Researcher: A tyrosine on a target helix sits within reach of both the first and third helices of a 94-residue minibinder. The target is phosphatidylinositol 3-kinase regulatory subunit gamma-like isoform X1 from Haliotis, possibly just one domain of it.

The target sequence is: MHANGVKSSDDNMSDSHSYWAAIYYNSSNRDKANDIIRQLAEDGVFLVRDGTQGDKVLVVYADNKPRKFRIENVQGKYCLESNHEVVYSSVEELLHYYYTTFLPHYNVYLTTPFQLHPRFSSDMMW

The starting binder is: SRRLFRRRFRIFRELAEGRQALLRRMFRAAREGREEEAEELAAAVEALQAEASSLLEEFISRLSPEEQARLRRYHAVQSSFMEFRLRVFRRERQ

Predicted starting complex, target first:
């Protein structure tokens, strides 16, 4: 065991592959992504999908429908397009910040990765 | 059974939601200069985390392997969120 005992930032920040697997919708079908979030219909339930420009898009249920937030990547630093003052070195870290701070324009926190919601079923992703 | 799983999952959701609410209060207290309150709230977050962790092995008994995996995954993901925010809080106090 190394004297530095401190786990890597990946270990300390999250179990990245497990967290990413719980939040990522790996499909080009953005209407289906919206449908999943709409079906779960609970404030703060969310997913991340790909955008059209190599960016990521956070989709969150807020104010009675799916709401989109672009995640910008500038040289490995991530922020929401709507709040450039909050910047992290990974999408996962950025999202963890928004568990404790309202999303821009809404009084909603992130709460639940979509695949972890008790009503989620894999057939919702067809 | 699915009824048992849904009931136990809801308890874990309530514990996670309670920790998130305490974390929000903790950061607010710190921003407003109430350091002793912030430290008490940090300890309360840790206490709820310990409670959730101690319940996990009991709650996965009698669940199917798939249900066990879902509850463990939920707990692990929500725990990593809490641990990250506590580390940020403590780093800011150095």
């Amino acid at each position: 065991m190394h004297a530095n005992g401190v786990k890597s930032s990946d270990d300390n920040m999250s179990d990245s592959h497990s967290y990413w697997a719980a939040i990522y919708y790996n499909s080009s079908n953005r209407d289906k992504a919206n449908d999943i979030i709409r079906q779960l219909a609970e404030d703060g339930v969310f997913l991340v999908r790909d955008g059209t420009q190599g960016d990521k898009v956070l989709v969150v249920y807020a104010d009675n429908k799916p709401r989109k937030f672009r995640i910008e990547n500038v040289q490995g630093k991530y922020c929401l397009e709507s709040n450039h003052e909050v910047v992290y070195s990974s999408v996962e870290e950025l999202l963890h910040y928004y568990y404790t701070t309202f999303l821009p324009h809404y009084n909603v926190y992130l709460t639940t990765p979509f695949q972890l919601h008790p009503r989620f079923s894999s057939d919702m992703m067809w | 059974s699915r009824r048992l799983f849904r009931r136990r999952f809801r308890i874990f959701r309530e514990l996670a939601e309670g920790r998130q609410a305490l974390l929000r209060r903790m950061f607010r207290a710190a921003r407003e200069g109430r350091e002793e309150e912030a430290e008490e709230l940090a300890a309360a977050v840790e206490a709820l985390q310990a409670e959730a962790s101690s319940l996990l092995e009991e709650f996965i008994s009698r669940l199917s392997p798939e249900e066990q995996a879902r509850l463990r995954r939920y707990h692990a993901v929500q725990s990593s969120f809490m641990e990250f925010r506590l580390r940020v809080f403590r780093r800011e106090r150095q």

Modeller: Every structure and outcome here reflects a computed picture of the interface rather than a laboratory measurement. Each trial makes replacements in the baseline, the best binder so far, and is judged against it.

Researcher: Binder R85, on the third helix, hydrogen-bonds to target T100. If the binder carried R85M, would binding get stronger?

Modeller: No, it is predicted to weaken. Methionine rests against target H96 and Y99, but the binder moves, and its R24 and R70 lose their bonds to the target backbone. That rearrangement may be the cost.

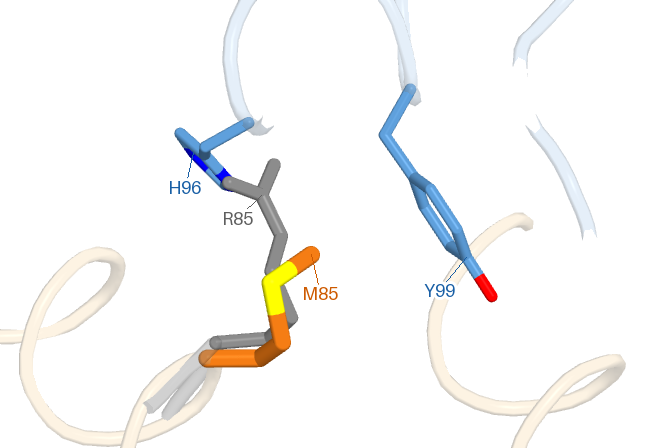
R85M beside target H96 and Y99, with the old binder overlaid on the new pose, the old side chain gray, the new one orange and target residues blue. These views use one predicted model apiece and draw its polar contacts as dashes; the discussion ignores those that don't recur across predictions.

Researcher: On the first helix, binder R13 forms a salt bridge with target E42, while binder R24 bonds to target Y99's backbone and touches T100 and Y109. Would R13H/R24M beat the baseline?

Modeller: Probably not; it is predicted to fall short. Histidine offers E42 a hydrogen bond instead of a salt bridge, and methionine keeps T100 and Y109 but drops the backbone bond. Either loss could matter, even though binder Q20 gains bonds to the target backbone.

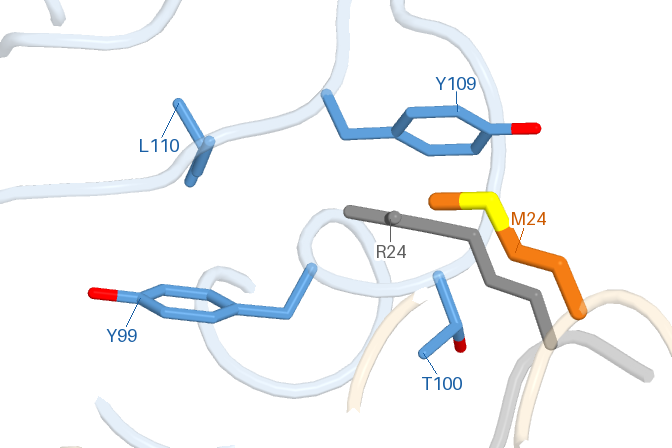
R24M with target Y99, T100, Y109 and L110.

Researcher: Binder Q20, also on the first helix, lies against target Y99. Would replacing it along with E42's partner, as R13V/Q20M, make the binder better?

Modeller: Probably not; it looks worse. Valine meets target P118, and methionine only grazes target T111 and P113. The missing salt bridge is a plausible cause, though the replacements aren't separated.

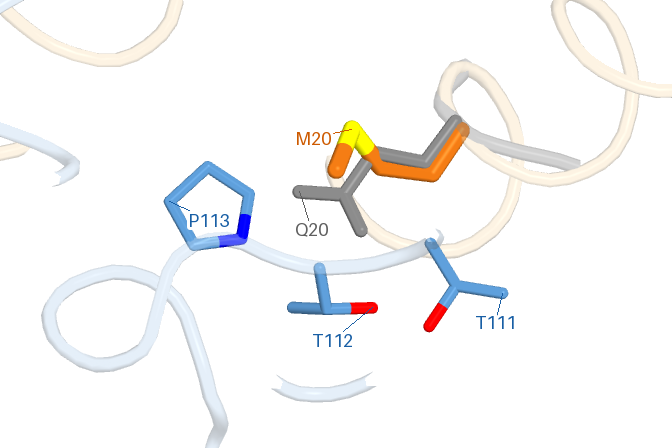
Q20M near target T111, T112 and P113, with the old binder overlaid on the new pose.

Researcher: Binder F84 lies against target E93 and H96, beside R85's bond to target T100. Is it true that F84N/R85E would leave binding unaffected?

Modeller: No, predicted binding drops sharply, and the binder has no reliable placement. Losing an aromatic surface or adding negative charge near E93 might be responsible.

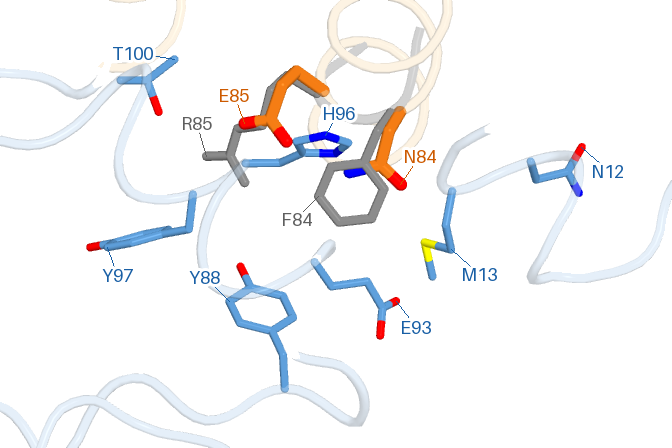
F84N/R85E overlaid on the earlier pose, near target Y88, E93, H96, Y97 and T100.

Researcher: Binder Q78, on the third helix, hydrogen-bonds to target T111's backbone. What do you predict for target engagement with Q78G?

Modeller: Probably weaker engagement. Glycine makes no lasting contact. It removes the bonding side chain, and its flexibility may also loosen the helix.

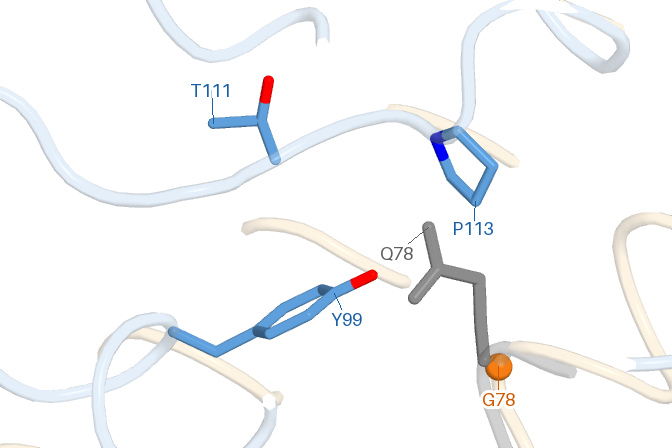
Q78G with target Y99, T111 and P113.

Researcher: R13K keeps a positive charge opposite target E42. If the binder carried it, would binding strengthen?

Modeller: No, it is expected to weaken. Lysine still forms the salt bridge, but the binder sits differently. Charge alone seems insufficient; arginine's reach or broad bonding tip may matter.

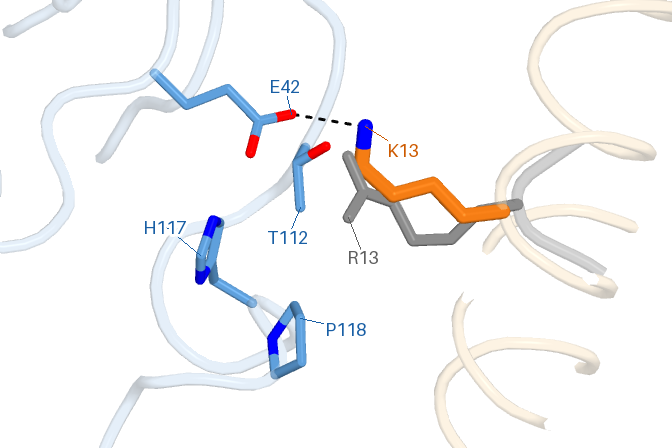
R13K with target E42, T112, H117 and P118.

Researcher: R85W puts a large aromatic group in place of target T100's partner. If built, would it beat the baseline?

Modeller: Probably not; it is predicted to fall far short. No trustworthy binding arrangement emerges. Tryptophan's rigid bulk may fit poorly against this target helix.

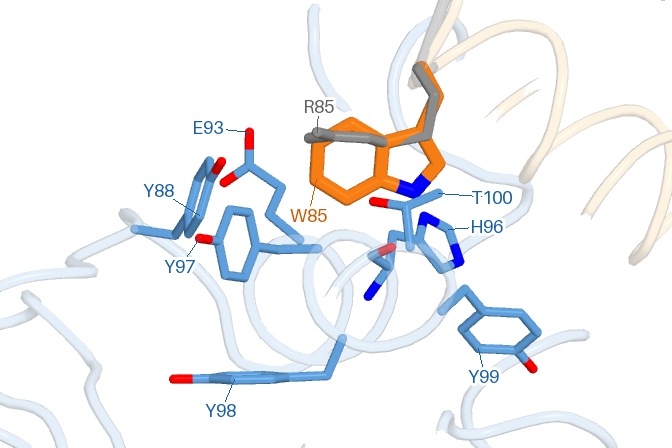
R85W overlaid on the earlier pose, near target H96, Y97, Y99 and T100.

Researcher: Would R85P, replacing that same partner of T100, make the binder better?

Modeller: Probably not; it looks unchanged, so arginine stays. Proline makes no consistent contact, but binder Q20 gains bonds to the backbone of target Y99 and L110, and binder R70 to that of P118. These may compensate, so the T100 bond appears dispensable in this setting.

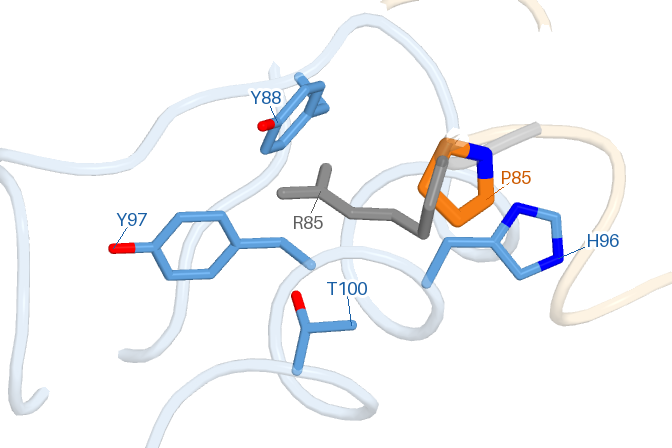
R85P with target Y88, H96, Y97 and T100.

Researcher: Binder R70, on the third helix, bonds to target H117's backbone. Would R70F leave binding unaffected?

Modeller: No, predicted binding rises greatly, and R70F joins the baseline. Phenylalanine settles against target L116, while binder V77 gains contact with target S18. Covering the nonpolar leucine is probably worth more than arginine's hydrogen bond.

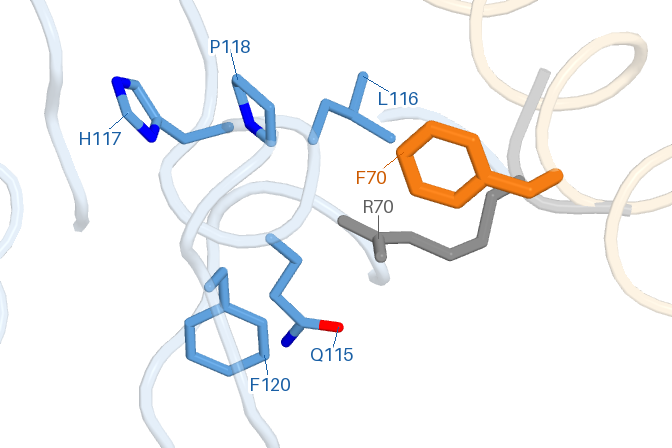
R70F with target Q115, L116, H117, P118 and F120.

Researcher: Binder R24 still bonds to target Y99's backbone and touches T100 and Y109. What is the predicted consequence of R24Y?

Modeller: Probably much weaker engagement. The binder cannot be placed with confidence, so contacts offer no explanation. The ring may be too bulky here.

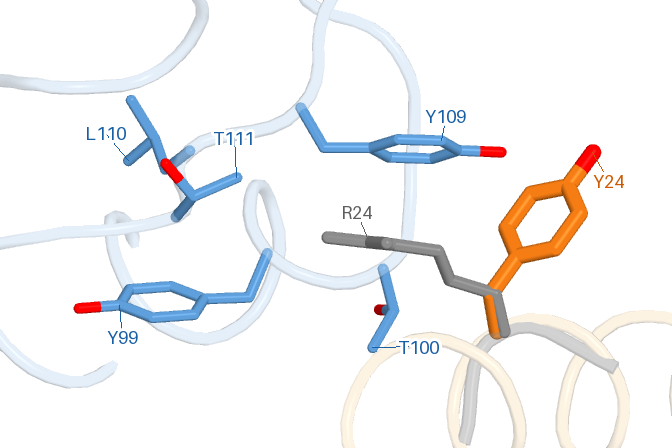
R24Y overlaid on the earlier pose, near target Y99, T100 and Y109.

Researcher: In this baseline, R85 lies along target H96 and Y97 while bonding to T100. Would binding get stronger with R85H?

Modeller: No, it is predicted to weaken greatly. Histidine touches H96 and T100 and bonds to H96's backbone, but loses Y97, and binder Q78 releases target T111. The shorter side chain may unsettle the helix's fit.

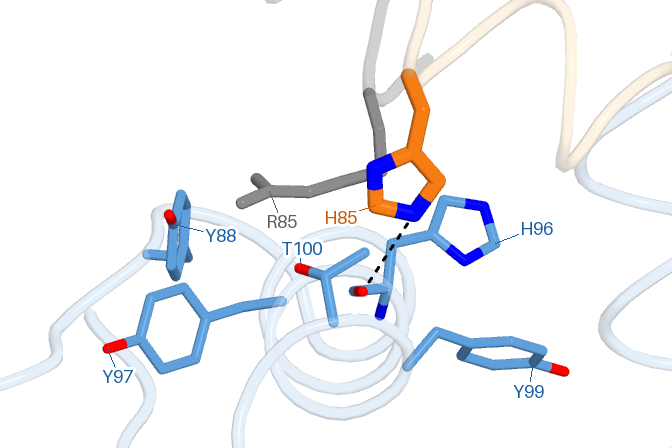
R85H with target H96, Y97 and T100.

Researcher: Binder F70 covers target L116, and binder F84 meets target E93 and H96. Would an F70M/F84L variant beat the baseline?

Modeller: Probably not; it is expected to fall short. Both replacements keep those partners, although binder Q20 loses a bond to target T111's backbone. Aromatic rings may cover these surfaces better, but either position could account for the loss.

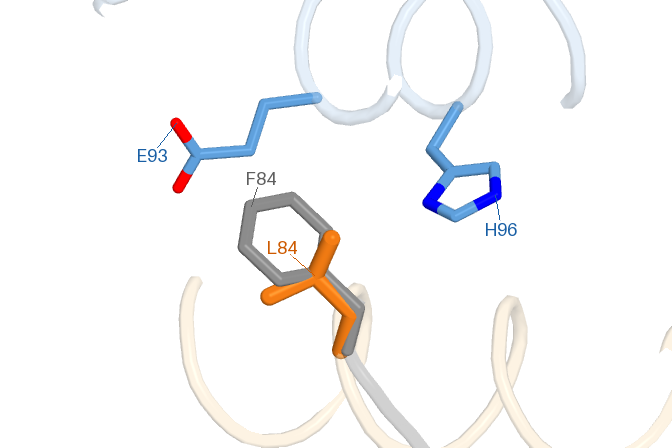
F84L with target E93 and H96.

Researcher: Binder Q20 has that T111 bond, and R85 spans target H96, Y97 and T100. Would Q20V/R85Q improve the binder?

Modeller: Probably not; it looks much worse. Valine only brushes target Y99, glutamine bonds to H96's backbone, and binder Q78 also loses its T111 bond. Weakened anchoring on both binder helices is a possible reason.

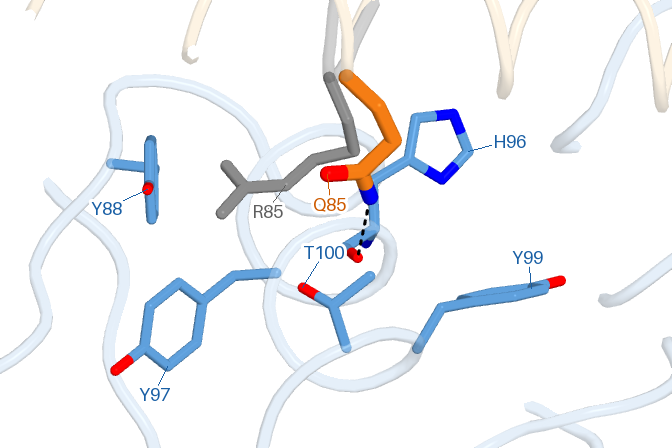
R85Q with target H96, Y97, Y99 and T100.

Researcher: Would R24M on its own, at the position touching target Y99, T100 and Y109, leave binding unaffected?

Modeller: No, predicted binding drops. Methionine retains T100 and Y109 but loses the Y99 bond, and binder Q20 switches its backbone bonding from target T111 to Y99 and L110. With methionine, that exchange apparently doesn't repay the loss.

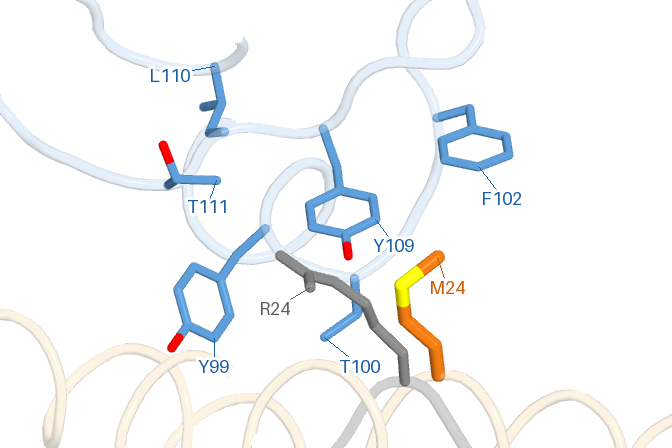
R24M with target Y99, T100, Y109, L110 and T111.

Researcher: Binder R13 pairs with target E42 and now touches P118, while R85 holds target H96, Y97 and T100. What do you predict for R13M/R85N?

Modeller: Probably much weaker engagement. Methionine keeps only P118. Asparagine bonds to T100 and H96's backbone but misses Y97. The lost salt bridge and shorter reach may both contribute.

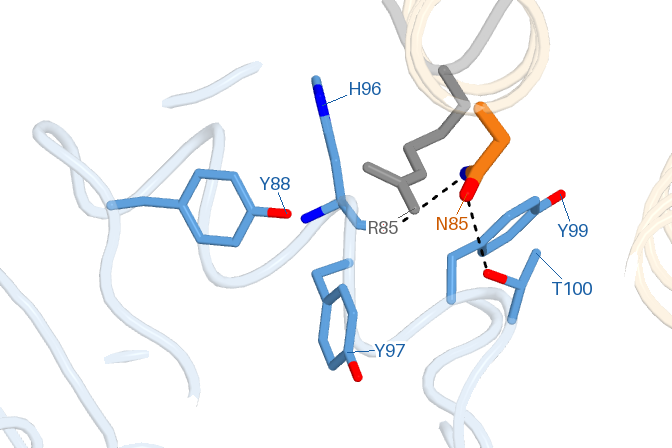
R85N with target H96, Y97 and T100.

Researcher: Binder F81, on the third helix, rests against target H96 and Y99. If the binder carried F81V, would binding get stronger?

Modeller: Yes, it is predicted to strengthen, and F81V is carried forward. Valine keeps both partners, binder Q20 gains packing against target Y99 and T111, and binder R24 adds a bond to target L110's backbone. A smaller side chain may let the first helix settle closer.

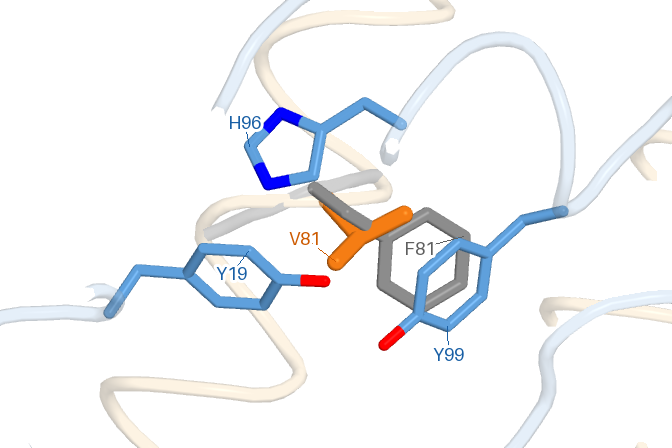
F81V with target Y19, H96 and Y99.

Researcher: F70S puts a small polar residue where the ring meets target L116. Would it beat this baseline?

Modeller: Probably not; it is predicted to fall far short. Serine finds no stable partner, and binder Q20 and R24 lose bonds to target T111 and L110, respectively. This supports the idea that L116 needs nonpolar cover.

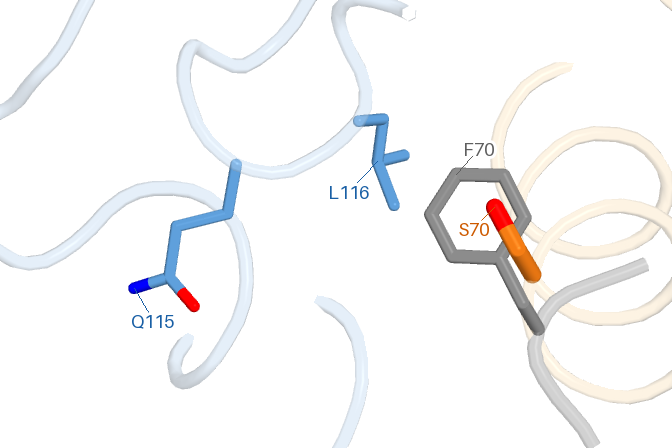
F70S with target Q115 and L116.

Researcher: On the first helix, F9 touches target P118, while R24 bonds to the backbone of target Y99 and L110 and touches T100 and Y109. Would F9Y/R24I make the binder better?

Modeller: Probably, yes, and both enter the baseline. Tyrosine keeps P118, which binder F5 now also touches. Isoleucine keeps T100 and Y109, and binder Q20 takes over the backbone bonds. A similar handover accompanies the unfavorable R24M, so it can't alone explain the gain. Isoleucine's branched shape or the tyrosine could be responsible.

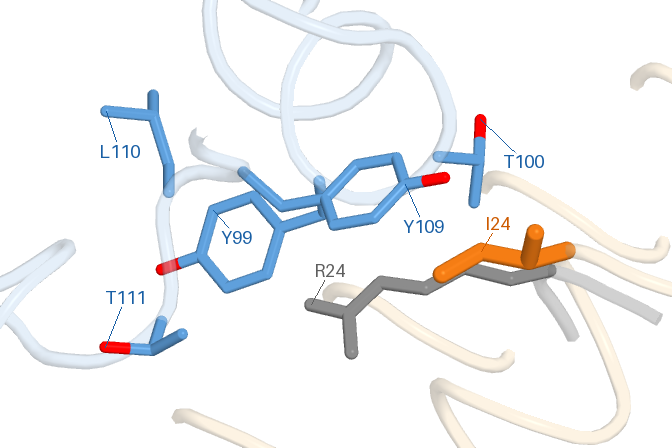
R24I with target Y99, T100, Y109 and L110.

Researcher: Binder R13 still pairs with target E42, and R85 with target H96, Y97 and T100. Is it true that R13L/R85M would leave binding unaffected?

Modeller: No, predicted binding drops steeply. Leucine has no persistent contact, and methionine keeps its neighbors without the T100 hydrogen bond. Binder F5, F70 and R73 also lose contacts. Nonpolar side chains apparently can't replace this pair of arginines.

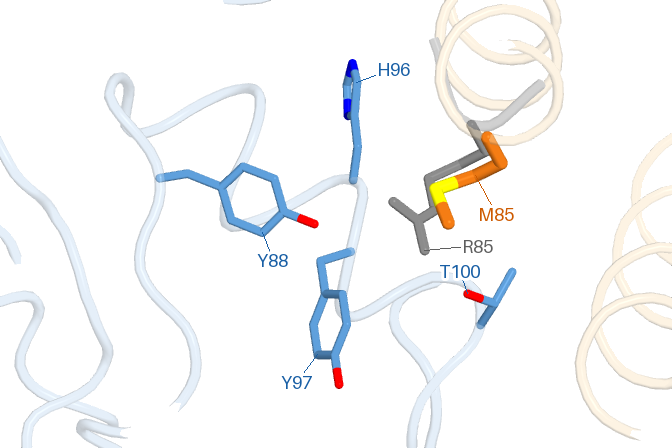
R85M with target Y88, H96, Y97 and T100.

Researcher: Which design comes out best overall?

Modeller: The one carrying F9Y/R24I/R70F/F81V, which has a confidently modelled interface and is predicted to bind far better than the start.

Its sequence is: SRRLFRRRYRIFRELAEGRQALLIRMFRAAREGREEEAEELAAAVEALQAEASSLLEEFISRLSPEEQAFLRRYHAVQSSVMEFRLRVFRRERQ

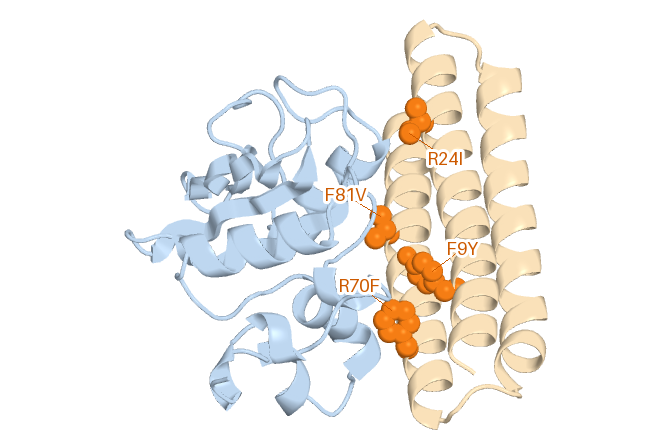
The whole final complex, with the target pale blue, the binder pale orange and the side chains that differ from the start as orange spheres.

Researcher: So what does this target want from a binder?

Modeller: On the binder's third helix, the predictions favor phenylalanine at 70 against target L116, H117 and P118, and a compact valine at 81 against target Y19, H96 and Y99. They also favor Q78 bonding to target T111's backbone, and possibly an aromatic residue at 84. Nothing tried beats R85 beside target H96, Y97 and T100, although proline matches it in the starting design.

On the first helix, they favor arginine at 13 opposite target E42, and tyrosine at 9 together with isoleucine at 24. Binder Q20 supplies bonds to the target backbone, though its contribution is never isolated.

They argue against serine at 70, glycine at 78, lysine at 13, tyrosine or methionine at 24, and tryptophan, histidine or methionine at 85. Keeping a residue's charge or its contact partners doesn't guarantee that predicted binding holds; its shape seems to matter too.